Interviewer: How does a nanobody grip a site where greasy side chains, exposed loop backbone and a charged arginine lie close together? The target is an MmcQ-like protein from the Bacteroidota/Chlorobiota group.

Target sequence: MTLEDLRRFALSLPDTSEDMPFGPDILALRLHGKIFMLINLDVMPLRINLKCNPTRAVELRALYPQVTPGWHMNKKHWNSVTELELLPRGLVRSLICHSYNCVLSSLPMKERKSLYPVEESYTGGKSW

Starting nanobody: EVQLVESGGGLVQPGGSLRLSCAASGRTFSSYIFGWFRQAPGKGRELVASIYAYKDSTYYPDSVEGRFTISRDNAKRMVYLQMNSLRAEDTAVYYCAAVDPSNLGSDYSYWGQGTQVTVSS

Predicted starting complex, target first:
């Protein structure tokens, strides 16, 4: 996935937005003001940071060299993902959806009334 | 833990200038990302400037680009916002905020109490 592909997909999810709260080298994707993805723009290949269920995060790191503990993030709840072309088809989209759903579940009940978890389907994997 | 205290707000005429100051205490100042936010009555909080700790890179939204300048003084542990060519729509409470660089996912998590800026004839 390219930067444009990542942006387009993340912004296609309900009630999402983007900004650059940490300067020009990091793009933030948000659900109701809360960050669910960071994209590091100053490195090639791109690095993305995604929230993840802690048990699943450890499993992903064991399976994929491209998945590592979150760079400048809480390492229990966040992974970094790079070299996206070397990952199984659809995995990156599935991980973005999983991060979105992690953030959705953390929102106050009032803010999430009209939103449902998005489908996290990935060929060869399970929902978290 | 970082504590932030803003100063320098006040009443100014349109076209005027103000310089806001933010004194930071606590954890290592030089590693933190700092931002200035503002909040007008009935509106959400808006980022108006940010500065990286290690690169001196800055960011400004279009609404203030060319009029506002963020800077930092590591020796004095101060962050500044120079505001020029002020307009009525710049009237707001201005907040200094900081990000723990080890946990960007928490976003700006340290906030000052705010300082009022009023632009009025």
């Amino acid at each position: 996935m390219t930067l444009e592909d990542l942006r387009r997909f993340a912004l296609s999810l309900p009630d999402t937005s983007e900004d650059m709260p940490f300067g020009p080298d990091i793009l933030a994707l948000r659900l109701h003001g809360k960050i669910f993805m960071l994209i590091n723009l100053d490195v090639m290949p791109l690095r993305i940071n995604l929230k993840c269920n802690p048990t699943r995060a450890v499993e992903l790191r064991a399976l994929y060299p491209q998945v590592t503990p979150g760079w400048h993030m809480n390492k229990k709840h966040w992974n970094s993902v790079t070299e996206l072309e070397l990952l199984p088809r659809g995995l990156v989209r599935s991980l973005i959806c999983h991060s979105y759903n992690c953030v959705l579940s953390s929102l106050p009940m009032k803010e999430r009334k009209s939103l449902y978890p998005v489908e996290e389907s990935y060929t060869g994997g399970k929902s978290w | 833990e970082v504590q932030l205290v803003e100063s320098g707000g006040g009443l100014v005429q349109p076209g005027g200038s103000l310089r806001l100051s933010c004194a930071a205490s606590g954890r290592t100042f030089s590693s933190y990302i700092f931002g200035w936010f503002r909040q007008a009555p009935g509106k959400g909080r808006e980022l108006v400037a940010s500065i990286y700790a290690y690169k001196d890179s800055t960011y400004y939204p279009d609404s203030v680009e060319g009029r506002f300048t963020i800077s930092r003084d590591n020796a004095k542990r101060m962050v500044y916002l120079q505001m020029n060519s002020l307009r009525a729509e710049d009237t707001a409470v201005y907040y200094c905020a900081a990000v723990d660089p080890s946990n960007l996912g928490s976003d700006y998590s340290y906030w000052g109490q705010g300082t009022q800026v009023t632009v009025s004839s």

Designer: It has to cover nonpolar surface while giving partners to any polar groups it buries. Every structure and change in binding here comes from computation, not measurement. Numbering runs sequentially along each chain, without an antibody scheme. All mutations are in the binder, and each mutant is compared with the incumbent, the best design so far.

Interviewer: Do p.Lys55Leu in CDR2 and p.Gly105Arg in CDR3 leave binding intact?

Designer: No, they severely impair predicted binding. Lys55 only grazes target Asp25, and Gly105 lies lightly against target Ile35, Met73 and Trp78. The mutant has no reliable pose. Arginine may crowd the space that glycine leaves, but either mutation could be responsible.

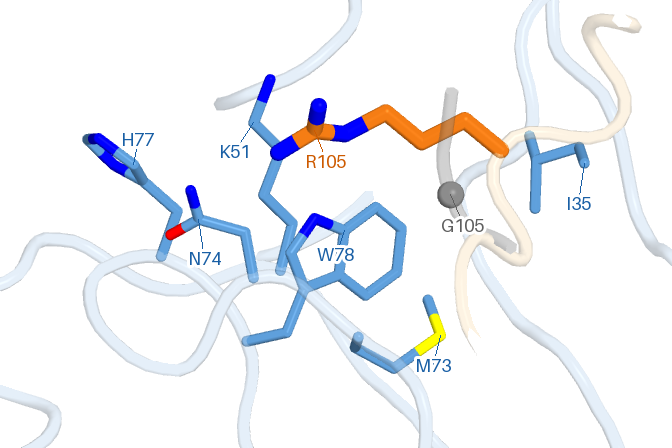
p.Gly105Arg overlaid on the earlier pose, with the old residue gray, the new one orange, and target residues including Ile35, Met73 and Trp78 blue. Only one of the repeated predictions is pictured each time, with dashes for its possible hydrogen bonds; only those that persist from model to model count as bonds in the text.

Interviewer: After p.Ile33Asn in CDR1, does binding go down?

Designer: Yes, predicted binding falls sharply. Ile33 rests against target Phe22, and with asparagine no convincing complex emerges. A polar amide is probably a poor substitute for hydrocarbon beside that ring.

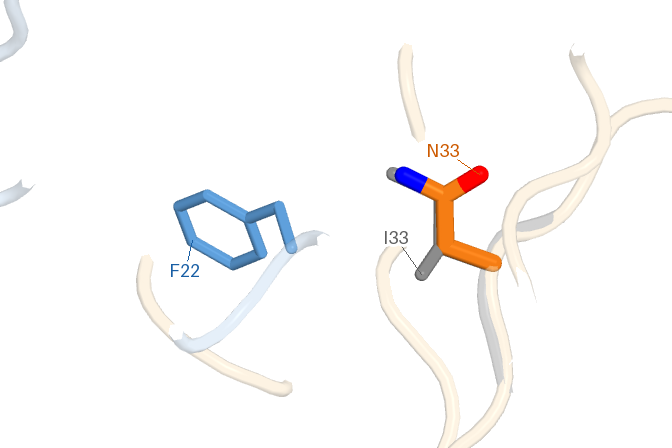
p.Ile33Asn overlaid on the earlier pose, beside target Phe22.

Interviewer: Would p.Tyr52Phe in CDR2 with p.Val99Leu in CDR3 compromise the hold?

Designer: Yes, the modelled hold is far weaker. Tyr52 skims target Phe22 and Asp25, while Val99 sits against Phe22. The mutant's placement is uncertain, so these conservative swaps could matter through either the missing hydroxyl or leucine's extra bulk.

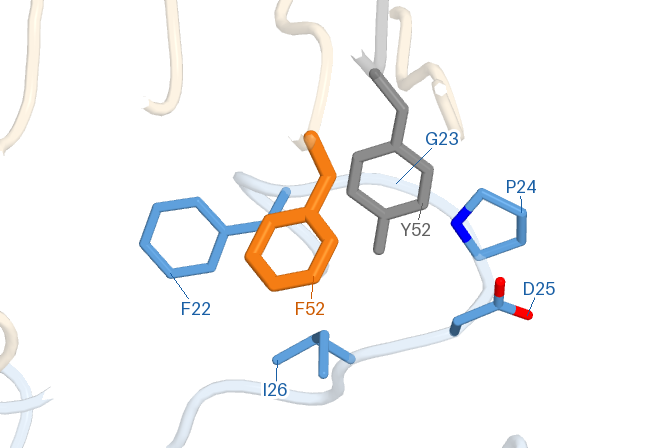
p.Tyr52Phe with the target stretch from Phe22 to Ile26.

Interviewer: Is binding worse or better with p.Pro101Arg in CDR3?

Designer: Neither; the prediction is about the same. Proline and arginine both hydrogen-bond to target His72 through their backbone, which may explain why such different side chains serve equally. The starting design remains the incumbent.

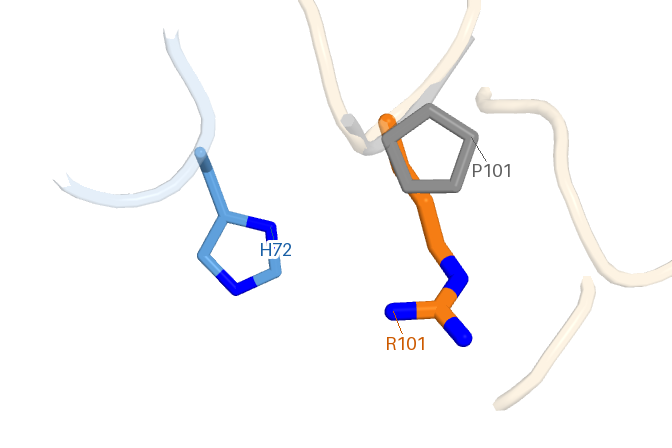
p.Pro101Arg beside target His72.

Interviewer: Does binding survive p.Tyr59Ile in CDR2?

Designer: No, it is predicted to suffer badly. Tyr59 lies against target Met20 and Gly23, and the mutant has no dependable pose. Isoleucine is hydrophobic, but presumably lacks the reach and flat face to cover that loop.

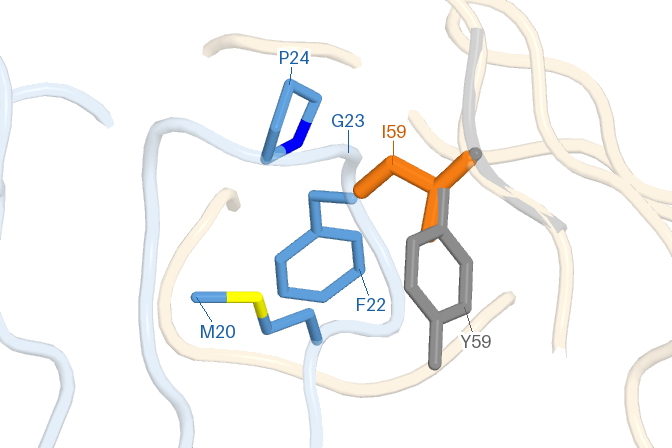
p.Tyr59Ile overlaid on the earlier pose, near target Met20, Phe22, Gly23 and Pro24.

Interviewer: Does binding drop after p.Ser102Pro and p.Asn103Asp in CDR3?

Designer: Yes, steeply, by prediction. Ser102 and Asn103 make backbone-to-backbone hydrogen bonds with target Met73 and His72, respectively, and the mutant finds no settled position. Proline lacks an amide hydrogen and restricts the backbone, which could disrupt that pairing, though this mutant cannot separate its effect from aspartate's.

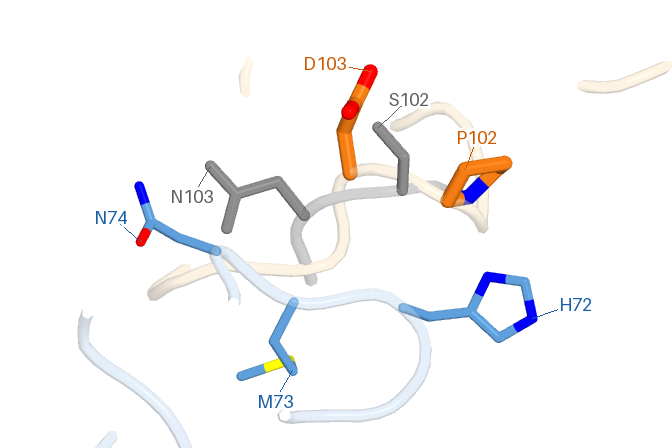
p.Ser102Pro and p.Asn103Asp beside target His72, Met73 and Asn74.

Interviewer: Would p.Ala53Val in CDR2 with p.Pro101Leu loosen the hold?

Designer: Unlikely; the hold is predicted to tighten. Position 53 has no lasting target contact before or after, and Leu101 keeps the backbone bond to target His72. The contacts don't explain the gain, and neither mutation can take sole credit. Both enter the incumbent.

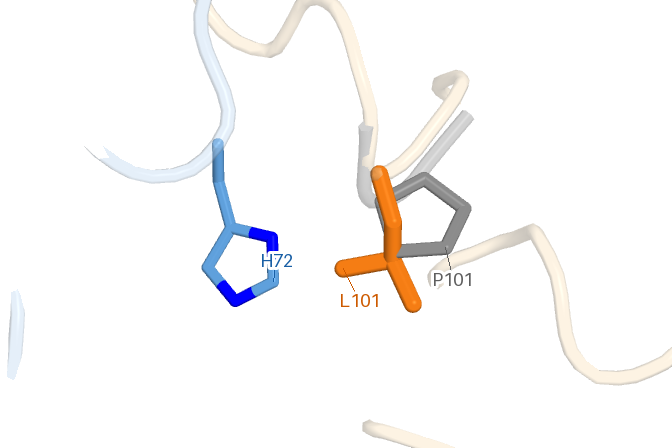
p.Pro101Leu beside target His72.

Interviewer: Is p.Leu104Ile in CDR3 worse or better for binding?

Designer: Much worse, as computed. Leu104 nestles against target Phe22, Leu38 and His72, and pairs its backbone with His72. Isoleucine yields no credible pose. It is the same size but branches nearer the backbone, so shape probably matters here.

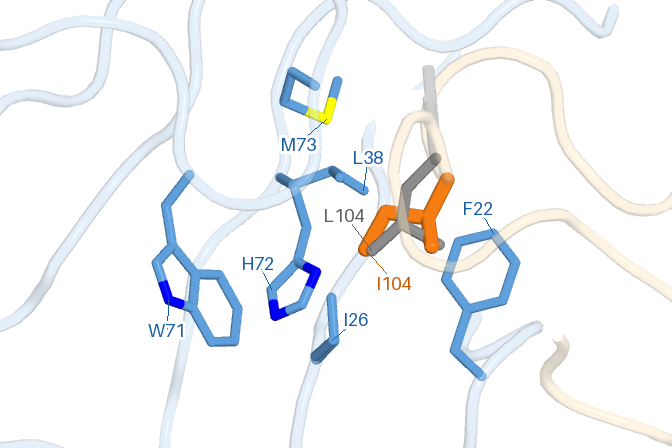
p.Leu104Ile among target residues including Phe22, Leu38 and His72.

Interviewer: Do p.Tyr52His and p.Ser57Thr, both in CDR2, preserve binding?

Designer: Yes, and they improve predicted binding. In the incumbent, Tyr52 brushes target Trp71 and His72, whereas His52 has no consistent contact. Ser57 grazes target Asp25, and Thr57 also reaches target Pro24. Threonine's methyl may suit that ring, but such faint contacts cannot apportion the credit. Both mutations are kept.

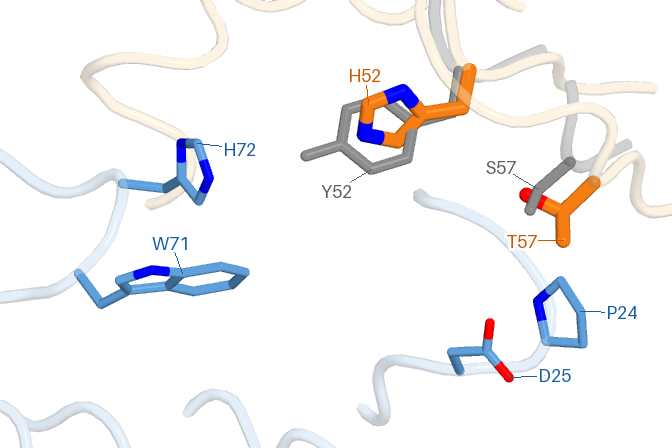
p.Ser57Thr and p.Tyr52His with target Pro24, Asp25, Trp71 and His72.

Interviewer: After p.Tyr108Ala in CDR3, does binding decline?

Designer: Yes, the predicted decline is large. Tyr108 leans on target Pro21 and Phe22 and hydrogen-bonds to the Pro21 backbone. Alanine leaves the pose unresolved, plausibly because it removes both the ring and the hydroxyl.

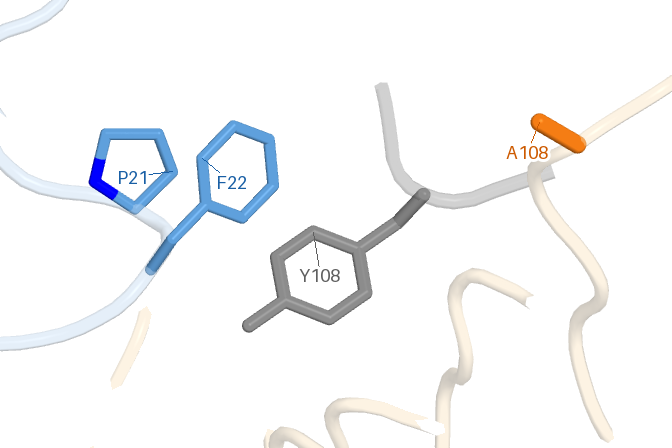
p.Tyr108Ala overlaid on the earlier pose, beside target Pro21 and Phe22.

Interviewer: Would p.Ser31Arg in CDR1 with p.Asn103Asp compromise the grip?

Designer: Unlikely; the modelled grip stays about level, so the incumbent stands. Neither residue at 31 engages the target steadily, Asp103 retains the backbone bond to target His72, and binder Thr57 settles against target Pro24. Aspartate's acceptability here suggests that Pro102 is the likelier trouble in the earlier pair.

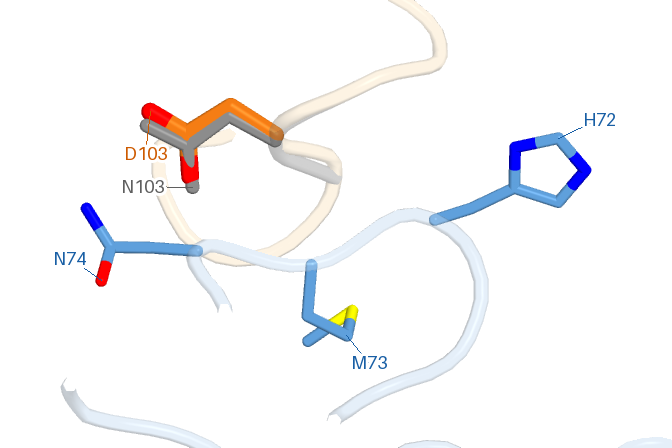
p.Asn103Asp beside target His72, Met73 and Asn74.

Interviewer: Is binding worse or better with p.Leu101Lys and p.Asn103Ala?

Designer: Far worse, in the prediction. Lys101 keeps its backbone bond to target His72, and binder Thr57 gains contact with target Pro24, but Ala103 loses its bond and only skims His72. Asparagine or aspartate may steady this loop in a way alanine cannot. Since position 101 accepts arginine, alanine is the stronger suspect, though it isn't isolated.

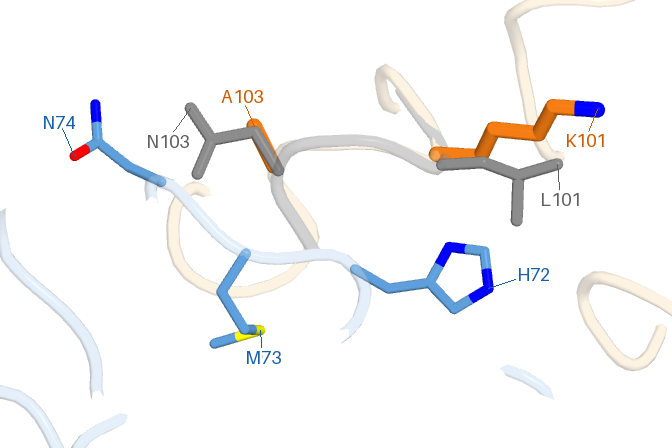
p.Asn103Ala and p.Leu101Lys near target His72, Met73 and Asn74.

Interviewer: Do p.Asp107Ser and p.Tyr108Glu in CDR3 leave binding unharmed?

Designer: No, the computed damage is severe. Asp107 forms a salt bridge with target Arg30 and touches target Ile35, while Tyr108 covers target Pro21 and Phe22. The mutant has no trustworthy pose. It removes one charge from its partner and puts another where a ring meets nonpolar surface; either could be costly.

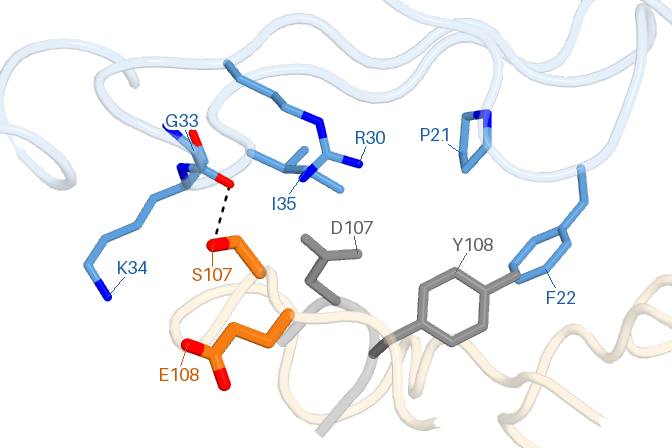
p.Asp107Ser and p.Tyr108Glu with target residues including Pro21, Phe22, Arg30 and Ile35.

Interviewer: Does binding go down after p.Val53Gly?

Designer: No, predicted binding goes up instead. Neither residue contacts the target steadily. Elsewhere, binder Thr57 comes to rest on target Pro24, while binder Lys55 loses a salt bridge to target Asp42. Glycine may let CDR2 settle differently, although the Pro24 contact also appears in mutants that bring no gain. Gly53 joins the incumbent.

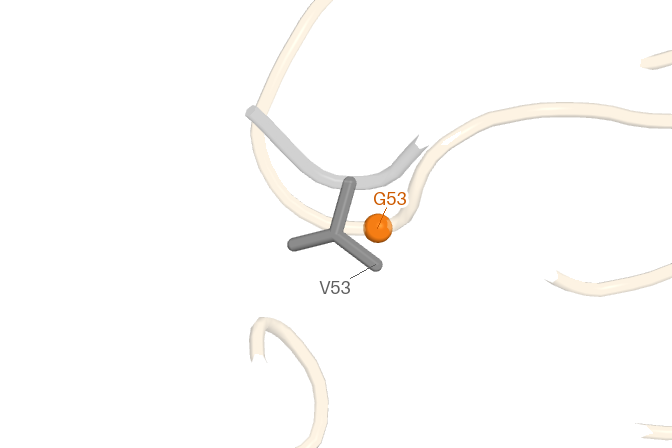
p.Val53Gly, with no target residue near enough to be drawn.

Interviewer: Would p.Thr57Val with p.Asp107Gly weaken the hold?

Designer: Yes, the expected hold is much weaker. Val57 only brushes target Pro24, where threonine sits snugly. Gly107 gives up the salt bridge to target Arg30 and merely grazes target Phe22 and Ile35. Binder Asn103 also loses its backbone bond to target His72. Losing aspartate may unsettle CDR3, but valine could contribute too.

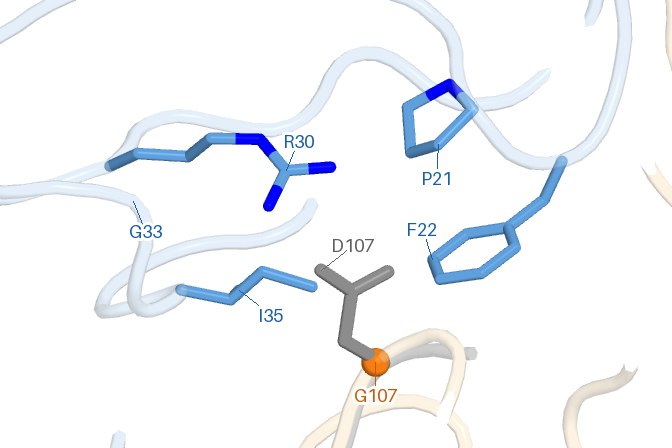
p.Asp107Gly with target residues including Phe22, Arg30 and Ile35.

Interviewer: Which design comes out best overall?

Designer: The one carrying p.Tyr52His, p.Ala53Gly, p.Ser57Thr and p.Pro101Leu. It is predicted to bind far better than the start, with a confidently modelled interface.

Final nanobody: EVQLVESGGGLVQPGGSLRLSCAASGRTFSSYIFGWFRQAPGKGRELVASIHGYKDTTYYPDSVEGRFTISRDNAKRMVYLQMNSLRAEDTAVYYCAAVDLSNLGSDYSYWGQGTQVTVSS

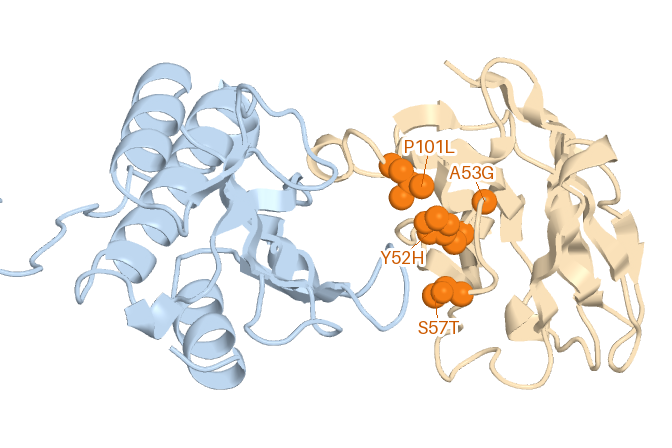
The whole final complex, with the target pale blue, the binder pale orange and side chains that differ from the start as orange spheres.

Interviewer: What does this target want from a binder?

Designer: The predictions favor a closely fitted nonpolar surround for target Phe22, built from binder Ile33, Val99, Leu104 and Tyr108, with framework Leu47 on target Pro21. They favor tyrosine at 108, where it also bonds to target backbone, and at 59, which spans target Met20, Gly23 and Pro24. Binder Thr57 rests on Pro24 as well.

The modelled polar anchors are binder Asp107, opposite target Arg30, and backbone bonds from binder positions 101, 103 and 104 to target His72. Position 101 takes varied side chains, while 103 appears to prefer asparagine or aspartate; in the final design, Asn103 also bonds to the backbone of target Asn74.

The predictions argue against asparagine at 33, isoleucine at 59 or 104, and removing the ring at 108. On evidence from paired mutations, they also discourage extra bulk at 99 or 105, proline at 102, alanine at 103 and losing the charge at 107. They favor keeping the core contacts and varying the margins, with a small residue such as glycine at 53.